Researcher: The target is a MarR family DNA-binding transcriptional regulator from Desulfatibacillum, with this sequence: MIQMPQLRETDLKNYRIFLLMAKVQSRTSRFFKKEMKAAGLEISFSQLGVLFMLEKNDGMSMGDFCAQLEMENSAVTRLMDRLEKSGCVLRRVNPEDRRQFLVDITDKGREQAALAKPIVRAANQKILDGLSGEEILLFVGVMKSFLDIFPAG

The starting design is a 93-residue minibinder: SEEAEKKSAEIVAEYNKLKDDVISSFDKDKEKYKENAKEIAKFLKEELKDPEVNEVVDNVLEKVLDDEIDSESGLENLYGFLGLVVIQTLDAQ

Predicted starting complex, target first:
């Protein structure tokens, strides 16, 4: 079986893949932070992710967030405390398991999510303007492969 | 060279010590936590002298200063990944 030429480990160093990933993350997070502030959002990017999840899934529990965000209980609790203090979510006792809290999005939370959606669409449009569909699909495939190479554990 | 490898190991060891200071002060002393994060940023800029890495270092510091990190495990992930960038940078020099 003929194999494609392989890069050596020393060749890989020249691409500085982990630095590239860090720089991309840094620049995209700064874009969203700037745009969210300009749009009048009162929440952080991580808090916004929670609001988007709640819009898709009624009645998510605190345990559901721990699992989906891959975050520990104390971190999810602090995140929800801040969202509740800002008026974006409410917690209620699960009637089917009274030791469990369910999280509901409020009207203010929906308003905050709505302010963010044009920003997300604009970011997606910048990607579509700068890359071909083939390049985007290749990138998605490579990123999914990275998740397999570096599993959650 | 042996001297370059020894220096790199010393930088990595000091980075890990400073990282432990950031993590240990999280939730215990907000002012010290942020001061420790500034110390890492200063250390890495001075030792690595790499403008592209400085961009990443500044972003990490900004997340700490703006209270964007919600947990000790979040800090471990953030500074763990930065540590990979540090190691890769030293290896390329």
């Amino acid at each position: 079986m003929i194999q494609m030429p392989q890069l050596r480990e020393t060749d890989l160093k020249n691409y500085r893949i982990f630095l590239l990933m860090a720089k991309v993350q840094s620049r995209t997070s700064r874009f969203f932070k700037k745009e969210m502030k300009a749009a009048g959002l009162e929440i952080s990017f991580s808090q916004l992710g929670v609001l988007f999840m709640l819009e898709k899934n009624d009645g998510m529990s605190m345990g559901d967030f721990c699992a989906q965000l891959e975050m520990e209980n104390s971190a999810v609790t602090r995140l929800m405390d801040r969202l509740e203090k800002s008026g974006c979510v409410l917690r209620r006792v699960n009637p089917e398991d009274r030791r469990q809290f369910l999280v509901d999005i409020t009207d203010k939370g929906r308003e905050q999510a709505a302010l963010a959606k044009p920003i997300v669409r604009a970011a997606n449009q910048k990607i579509l303007d700068g890359l071909s569909g083939e390049e985007i699909l290749l990138f998605v495939g490579v990123m999914k492969s990275f998740l397999d190479i570096f599993p959650a554990g | 060279s042996e001297e370059a490898e020894k220096k790199s190991a010393e930088i990595v060891a000091e980075y890990n010590k400073l990282k432990d200071d950031v993590i240990s002060s999280f939730d215990k002393d907000k002012e010290k936590y942020k001061e420790n994060a500034k110390e890492i940023a200063k250390f890495l800029k001075e030792e690595l002298k790499d403008p592209e890495v400085n961009e990443v270092v500044d972003n990490v510091l900004e997340k700490v200063l703006d209270d964007e990190i919600d947990s000790e495990s979040g800090l471990e992930n953030l500074y763990g990944f930065l540590g990979l960038v540090v190691i890769q940078t030293l290896d390329a020099q």

What is the site like?

Modeller: It is mostly helical. One target stretch, from Lys13 to Lys33, mixes basic and polar residues with the nonpolar Phe18, Leu19, Met21 and Ala22. Another runs from Met71 to Arg82. The binder meets them mainly with helices 3 and 4 and the loop between. Every structure and binding verdict here comes from prediction, not measurement.

Researcher: Each round mutates the baseline, the best binder so far. What does Glu62Asp do in helix 3?

Modeller: It is predicted to be tolerated, and the baseline stays. Glu62 forms salt bridges with target Arg30 and Lys33, whereas aspartate, one carbon shorter, only grazes Lys33. Those bridges seem to contribute little.

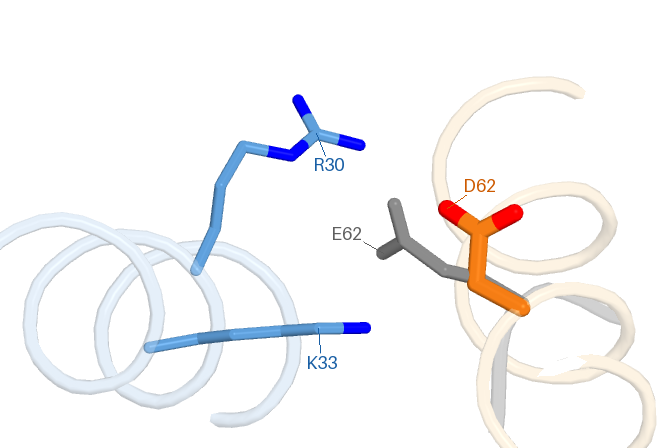
Glu62Asp, with the old side chain in gray, the new one in orange, and target Arg30 and Lys33 in blue. The close-ups each come from a single predicted structure, whose polar contacts are dashed; the description keeps to bonds found in a majority of the models.

Researcher: And Glu72Asp, in the binder's helix 4?

Modeller: It ranks about the same and is not kept. The glutamate has no consistent partner, and aspartate just brushes target Arg78. Hydrogen bonds from binder Lys63 to target Gln25 and from binder Ser73 to the target's own Glu72 disappear without evident cost.

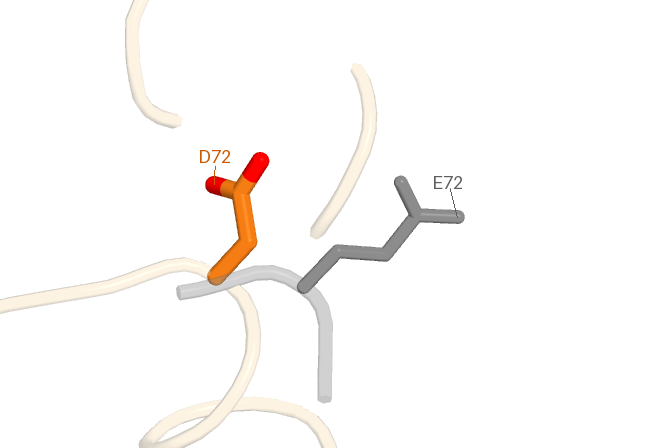
Glu72Asp on the binder, with no target residue near enough to draw.

Researcher: What about Val56Ile in helix 3?

Modeller: That ranks worse. Isoleucine rests against target Ala22 and Lys23 as valine does, but binder Val53 loses its contact with target Leu19. The extra carbon may disturb a close fit between the helices.

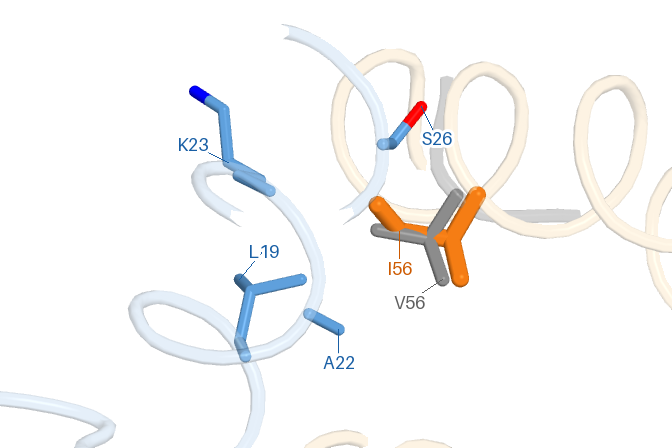
Val56Ile beside target Leu19, Ala22, Lys23 and Ser26.

Researcher: How does Asn59Leu fare, a turn further along?

Modeller: It is a large predicted loss. Asn59 lies against target Ser26 and hydrogen-bonds to Ser29. Leucine keeps the Ser26 contact but cannot make that bond, and binder Lys63 also loses its bond to target Gln25. Placing a nonpolar side chain among these polar groups probably leaves them poorly satisfied.

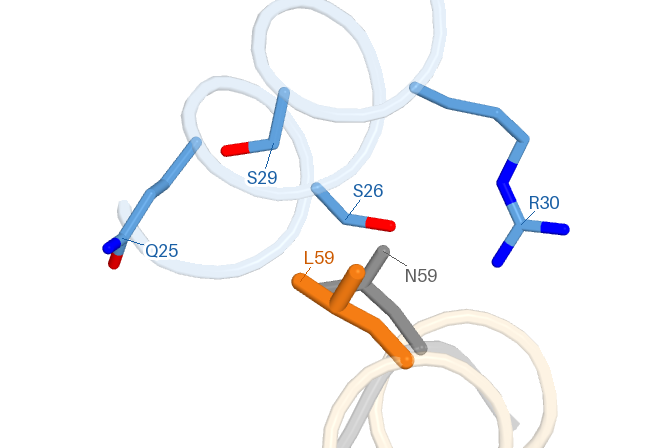
Asn59Leu with target Gln25, Ser26, Ser29 and Arg30.

Researcher: What happens with Glu55Asn, on the same helix?

Modeller: It gives a poorer predicted binder. Glu55 lies along target Arg27 and pairs with its charge. The shorter, neutral asparagine gives that up and only skims target Ser26 and Arg30. Binder Glu52 also stops packing against target Lys23, and binder Asn59 loses its hydrogen bond. The missing Arg27 interaction is a likely cause.

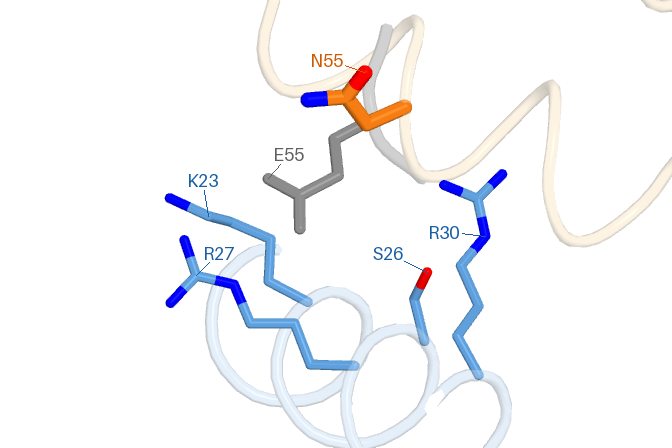
Glu55Asn near target Lys23, Ser26, Arg27 and Arg30.

Researcher: Back at position 56, what does Val56Ala do?

Modeller: It is predicted to be damaging. Valine covers target Ala22 and Lys23, while alanine hardly reaches Ala22. Binder Glu52's packing and Asn59's hydrogen bond go too. With both a larger and a smaller residue ranking worse, this spot appears sized for valine.

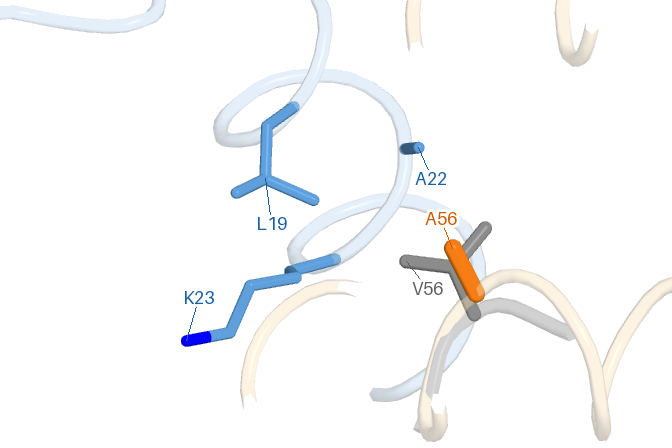
Val56Ala with target Leu19, Ala22 and Lys23.

Researcher: And Glu52Gln, earlier in helix 3?

Modeller: The ranking is essentially unchanged, so Glu52 stays. Glutamine still leans on target Lys23 and replaces the salt bridge with a hydrogen bond, suggesting that a neutral polar partner suffices. Elsewhere, the backbone hydrogen bond between binder Asp70 and target Arg78 drops out.

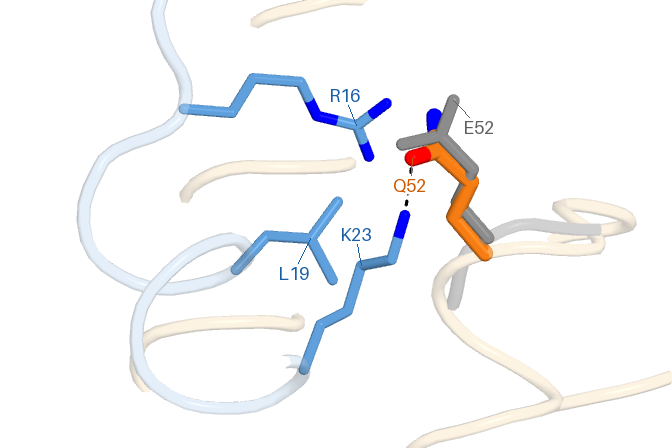
Glu52Gln alongside target Arg16, Leu19 and Lys23.

Researcher: What comes of Glu55Ile?

Modeller: It ranks worse than the baseline, which is still the starting design. Isoleucine loses both the packing and the salt bridge with target Arg27, making only glancing contact with Ser26. Neither a polar nor a nonpolar substitute matches glutamate, which points to its charge and reach.

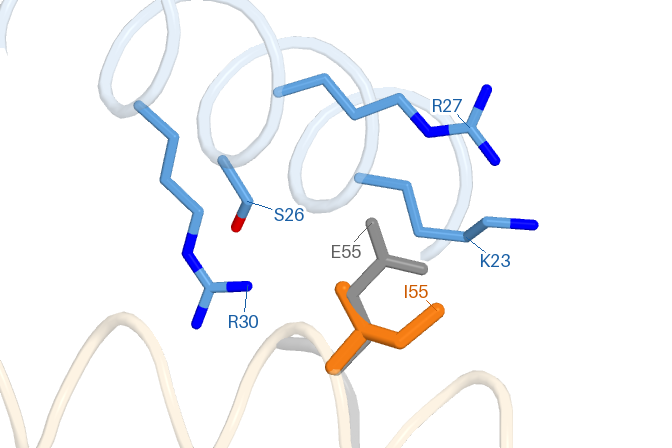
Glu55Ile with target Lys23, Ser26, Arg27 and Arg30.

Researcher: How about Asp70Leu, in the loop between helices 3 and 4?

Modeller: That is a predicted gain and becomes the baseline. Aspartate forms a salt bridge with target Arg82. Leucine instead nestles against target Ala75, Arg78 and Leu79, keeping the backbone hydrogen bond to Arg78. Covering this nonpolar surface plausibly outweighs the charge pair.

Binder Glu62's bridge to target Arg30 and Asn59's bond to target Ser29 are also lost, so that bond alone is unlikely to explain the Asn59Leu result.

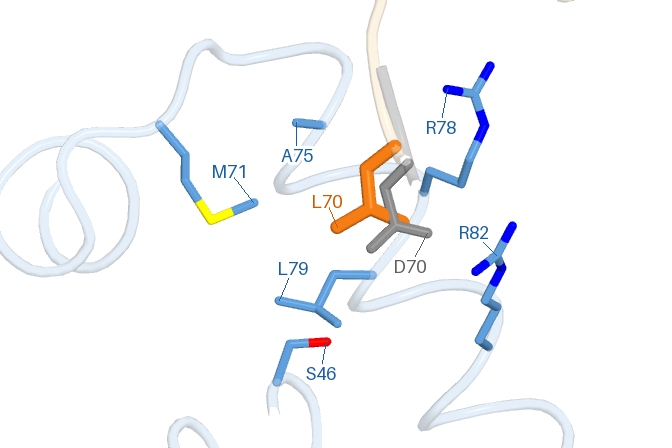
Asp70Leu among target Ser46, Met71, Ala75, Arg78, Leu79 and Arg82.

Researcher: With Leu70 in place, what does Asp91Glu do in helix 4?

Modeller: It ranks level with the baseline and is set aside. Aspartate has a salt bridge to target Lys13, which the longer glutamate scarcely touches. That pairing, near the binder's end, looks dispensable.

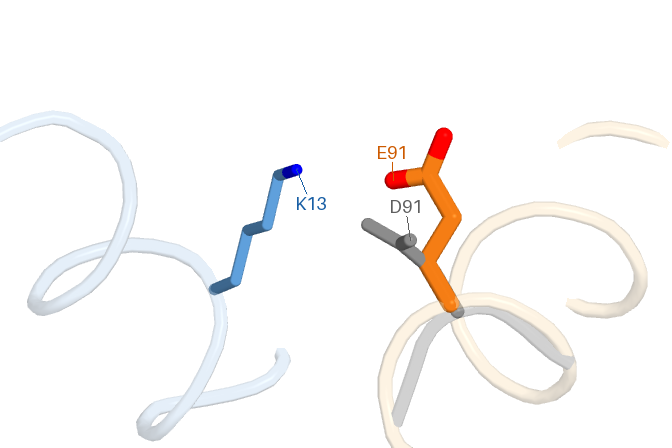
Asp91Glu and target Lys13.

Researcher: And Gln88Glu, in the same helix?

Modeller: It is predicted to be advantageous and joins Leu70 in the baseline. Gln88 sits against target Arg16 and Phe18 and hydrogen-bonds to the backbone of Phe18 and Leu19. Glutamate retains all this and adds a bond to the backbone of Ile17. Backbone NH groups at the start of a helix often lack partners, so a negative carboxylate probably suits this spot better than an amide.

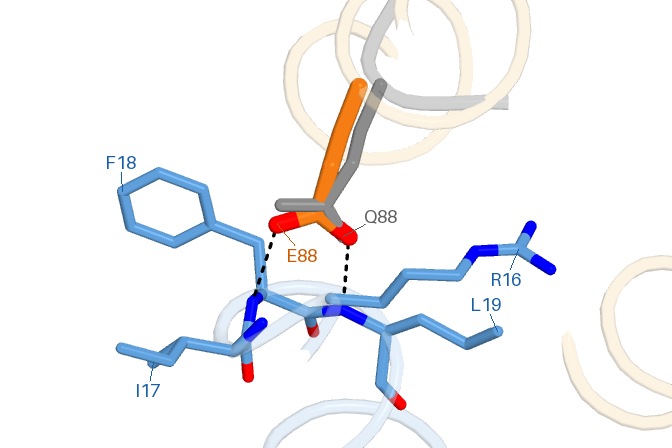
Gln88Glu beside target Arg16, Ile17, Phe18 and Leu19.

Researcher: Returning to helix 3, how does Glu52Val fare?

Modeller: The result is a poorer predicted binder, so it is dropped. Valine contacts target Leu19 and Lys23, and binder Glu55 gains packing against Lys23, but Glu52's salt bridge is gone. Since glutamine is tolerated in the earlier round, the likely problem is leaving that lysine without a polar partner here.

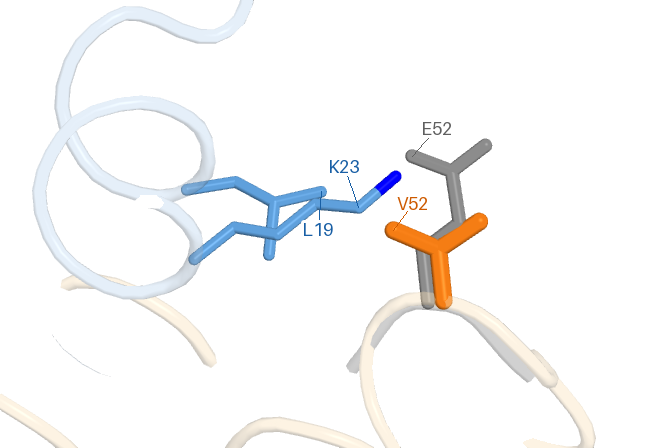
Glu52Val with target Leu19 and Lys23.

Researcher: What about Asp50Glu, in the loop before helix 3?

Modeller: There is no clear predicted change, and Asp50 remains. Either acid pairs with target Arg16. That arginine gains a salt bridge from binder Glu88 and a contact from Ala92, while binder Ser71 stops packing against target Glu72. Extra contacts need not raise the ranking.

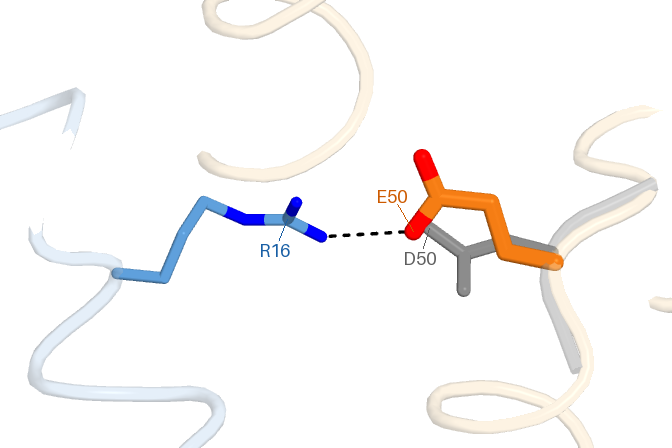
Asp50Glu and target Arg16.

Researcher: What does Leu84Ala do in helix 4?

Modeller: It is predicted to be tolerated, though not carried forward. Neither side chain keeps a stable contact with the target, which may explain the indifference. Binder Ser71 loses its hydrogen bond and packing with target Glu72, apparently at little cost.

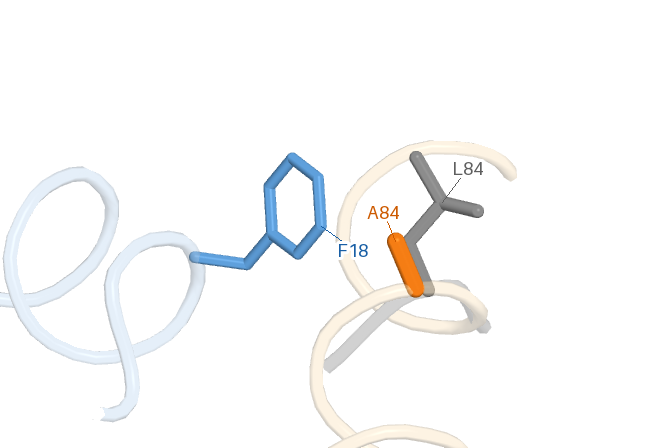
Leu84Ala with target Phe18.

Researcher: And Asp91Glu on the present baseline, which includes Glu88?

Modeller: Again it ranks about the same, and Asp91 stays. Here aspartate rests against target Lys13, and glutamate keeps that contact while adding a salt bridge. Across the two rounds, neither losing nor gaining this bridge makes a clear difference.

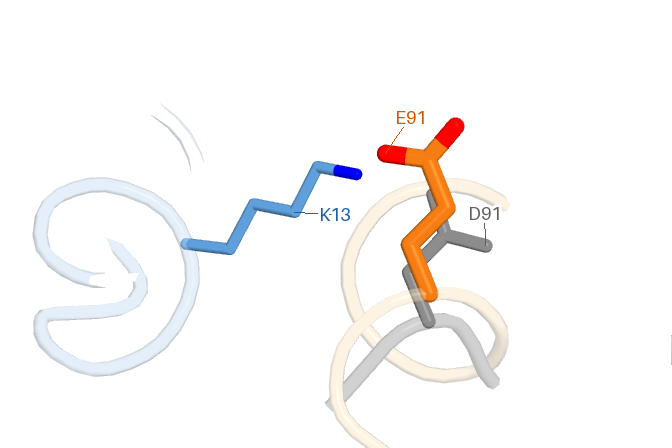
Asp91Glu beside target Lys13.

Researcher: How does Phe81His fare, also in helix 4?

Modeller: It comes out roughly even in the ranking, leaving the baseline as it is. Phenylalanine lies against target Phe18, Met21 and Ala22, whereas the more polar histidine makes no lasting contact. Binder Val85 also loses target Phe18, and binder Lys63 its bond to target Gln25. The contacts do not explain why this is tolerated.

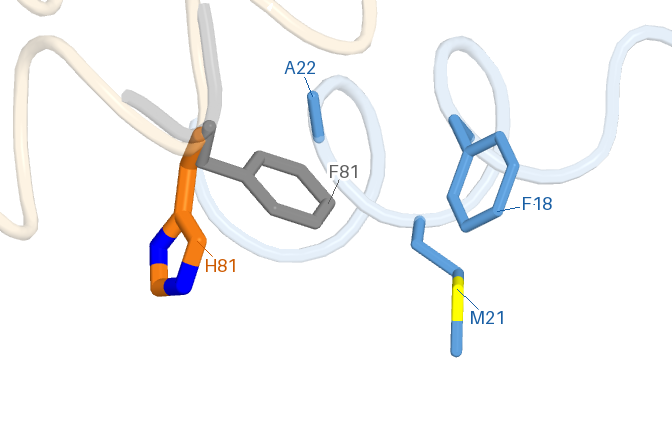
Phe81His with target Phe18, Met21 and Ala22.

Researcher: Which design ranks best overall?

Modeller: Asp70Leu+Gln88Glu, which ranks far better than the start and has a confidently predicted interface. Its sequence is: SEEAEKKSAEIVAEYNKLKDDVISSFDKDKEKYKENAKEIAKFLKEELKDPEVNEVVDNVLEKVLDDEILSESGLENLYGFLGLVVIETLDAQ

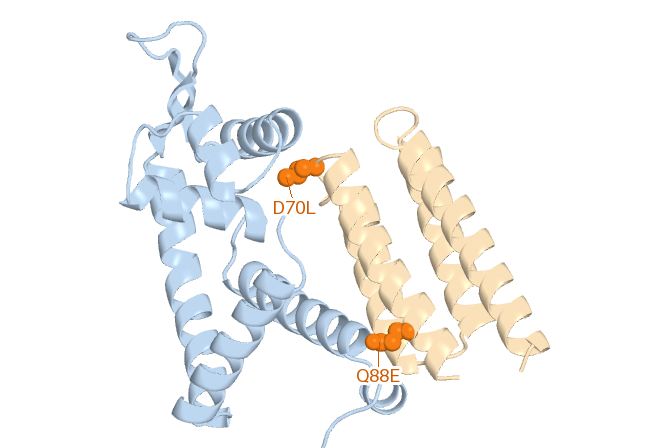
The final complex, with the target in pale blue, the binder in pale orange, and the side chains of Asp70Leu+Gln88Glu as orange spheres.

Researcher: What does this target want from a binder?

Modeller: The predictions favor a nonpolar side chain such as leucine at binder position 70, against target Met71, Ala75, Arg78 and Leu79, and glutamate at 88, accepting hydrogen bonds from the target backbone at Ile17 to Leu19.

Along helix 3, they favor glutamate or glutamine at 52 for target Lys23, glutamate at 55 for target Arg27, valine at 56 against target Ala22 and Lys23, and asparagine at 59 beside target Ser26. Either acid serves at binder positions 50, 62, 72 and 91, and histidine at 81 and alanine at 84 are each tolerated.

The predictions argue against valine at 52, asparagine or isoleucine at 55, enlarging or shrinking Val56 and, most strongly, leucine at 59.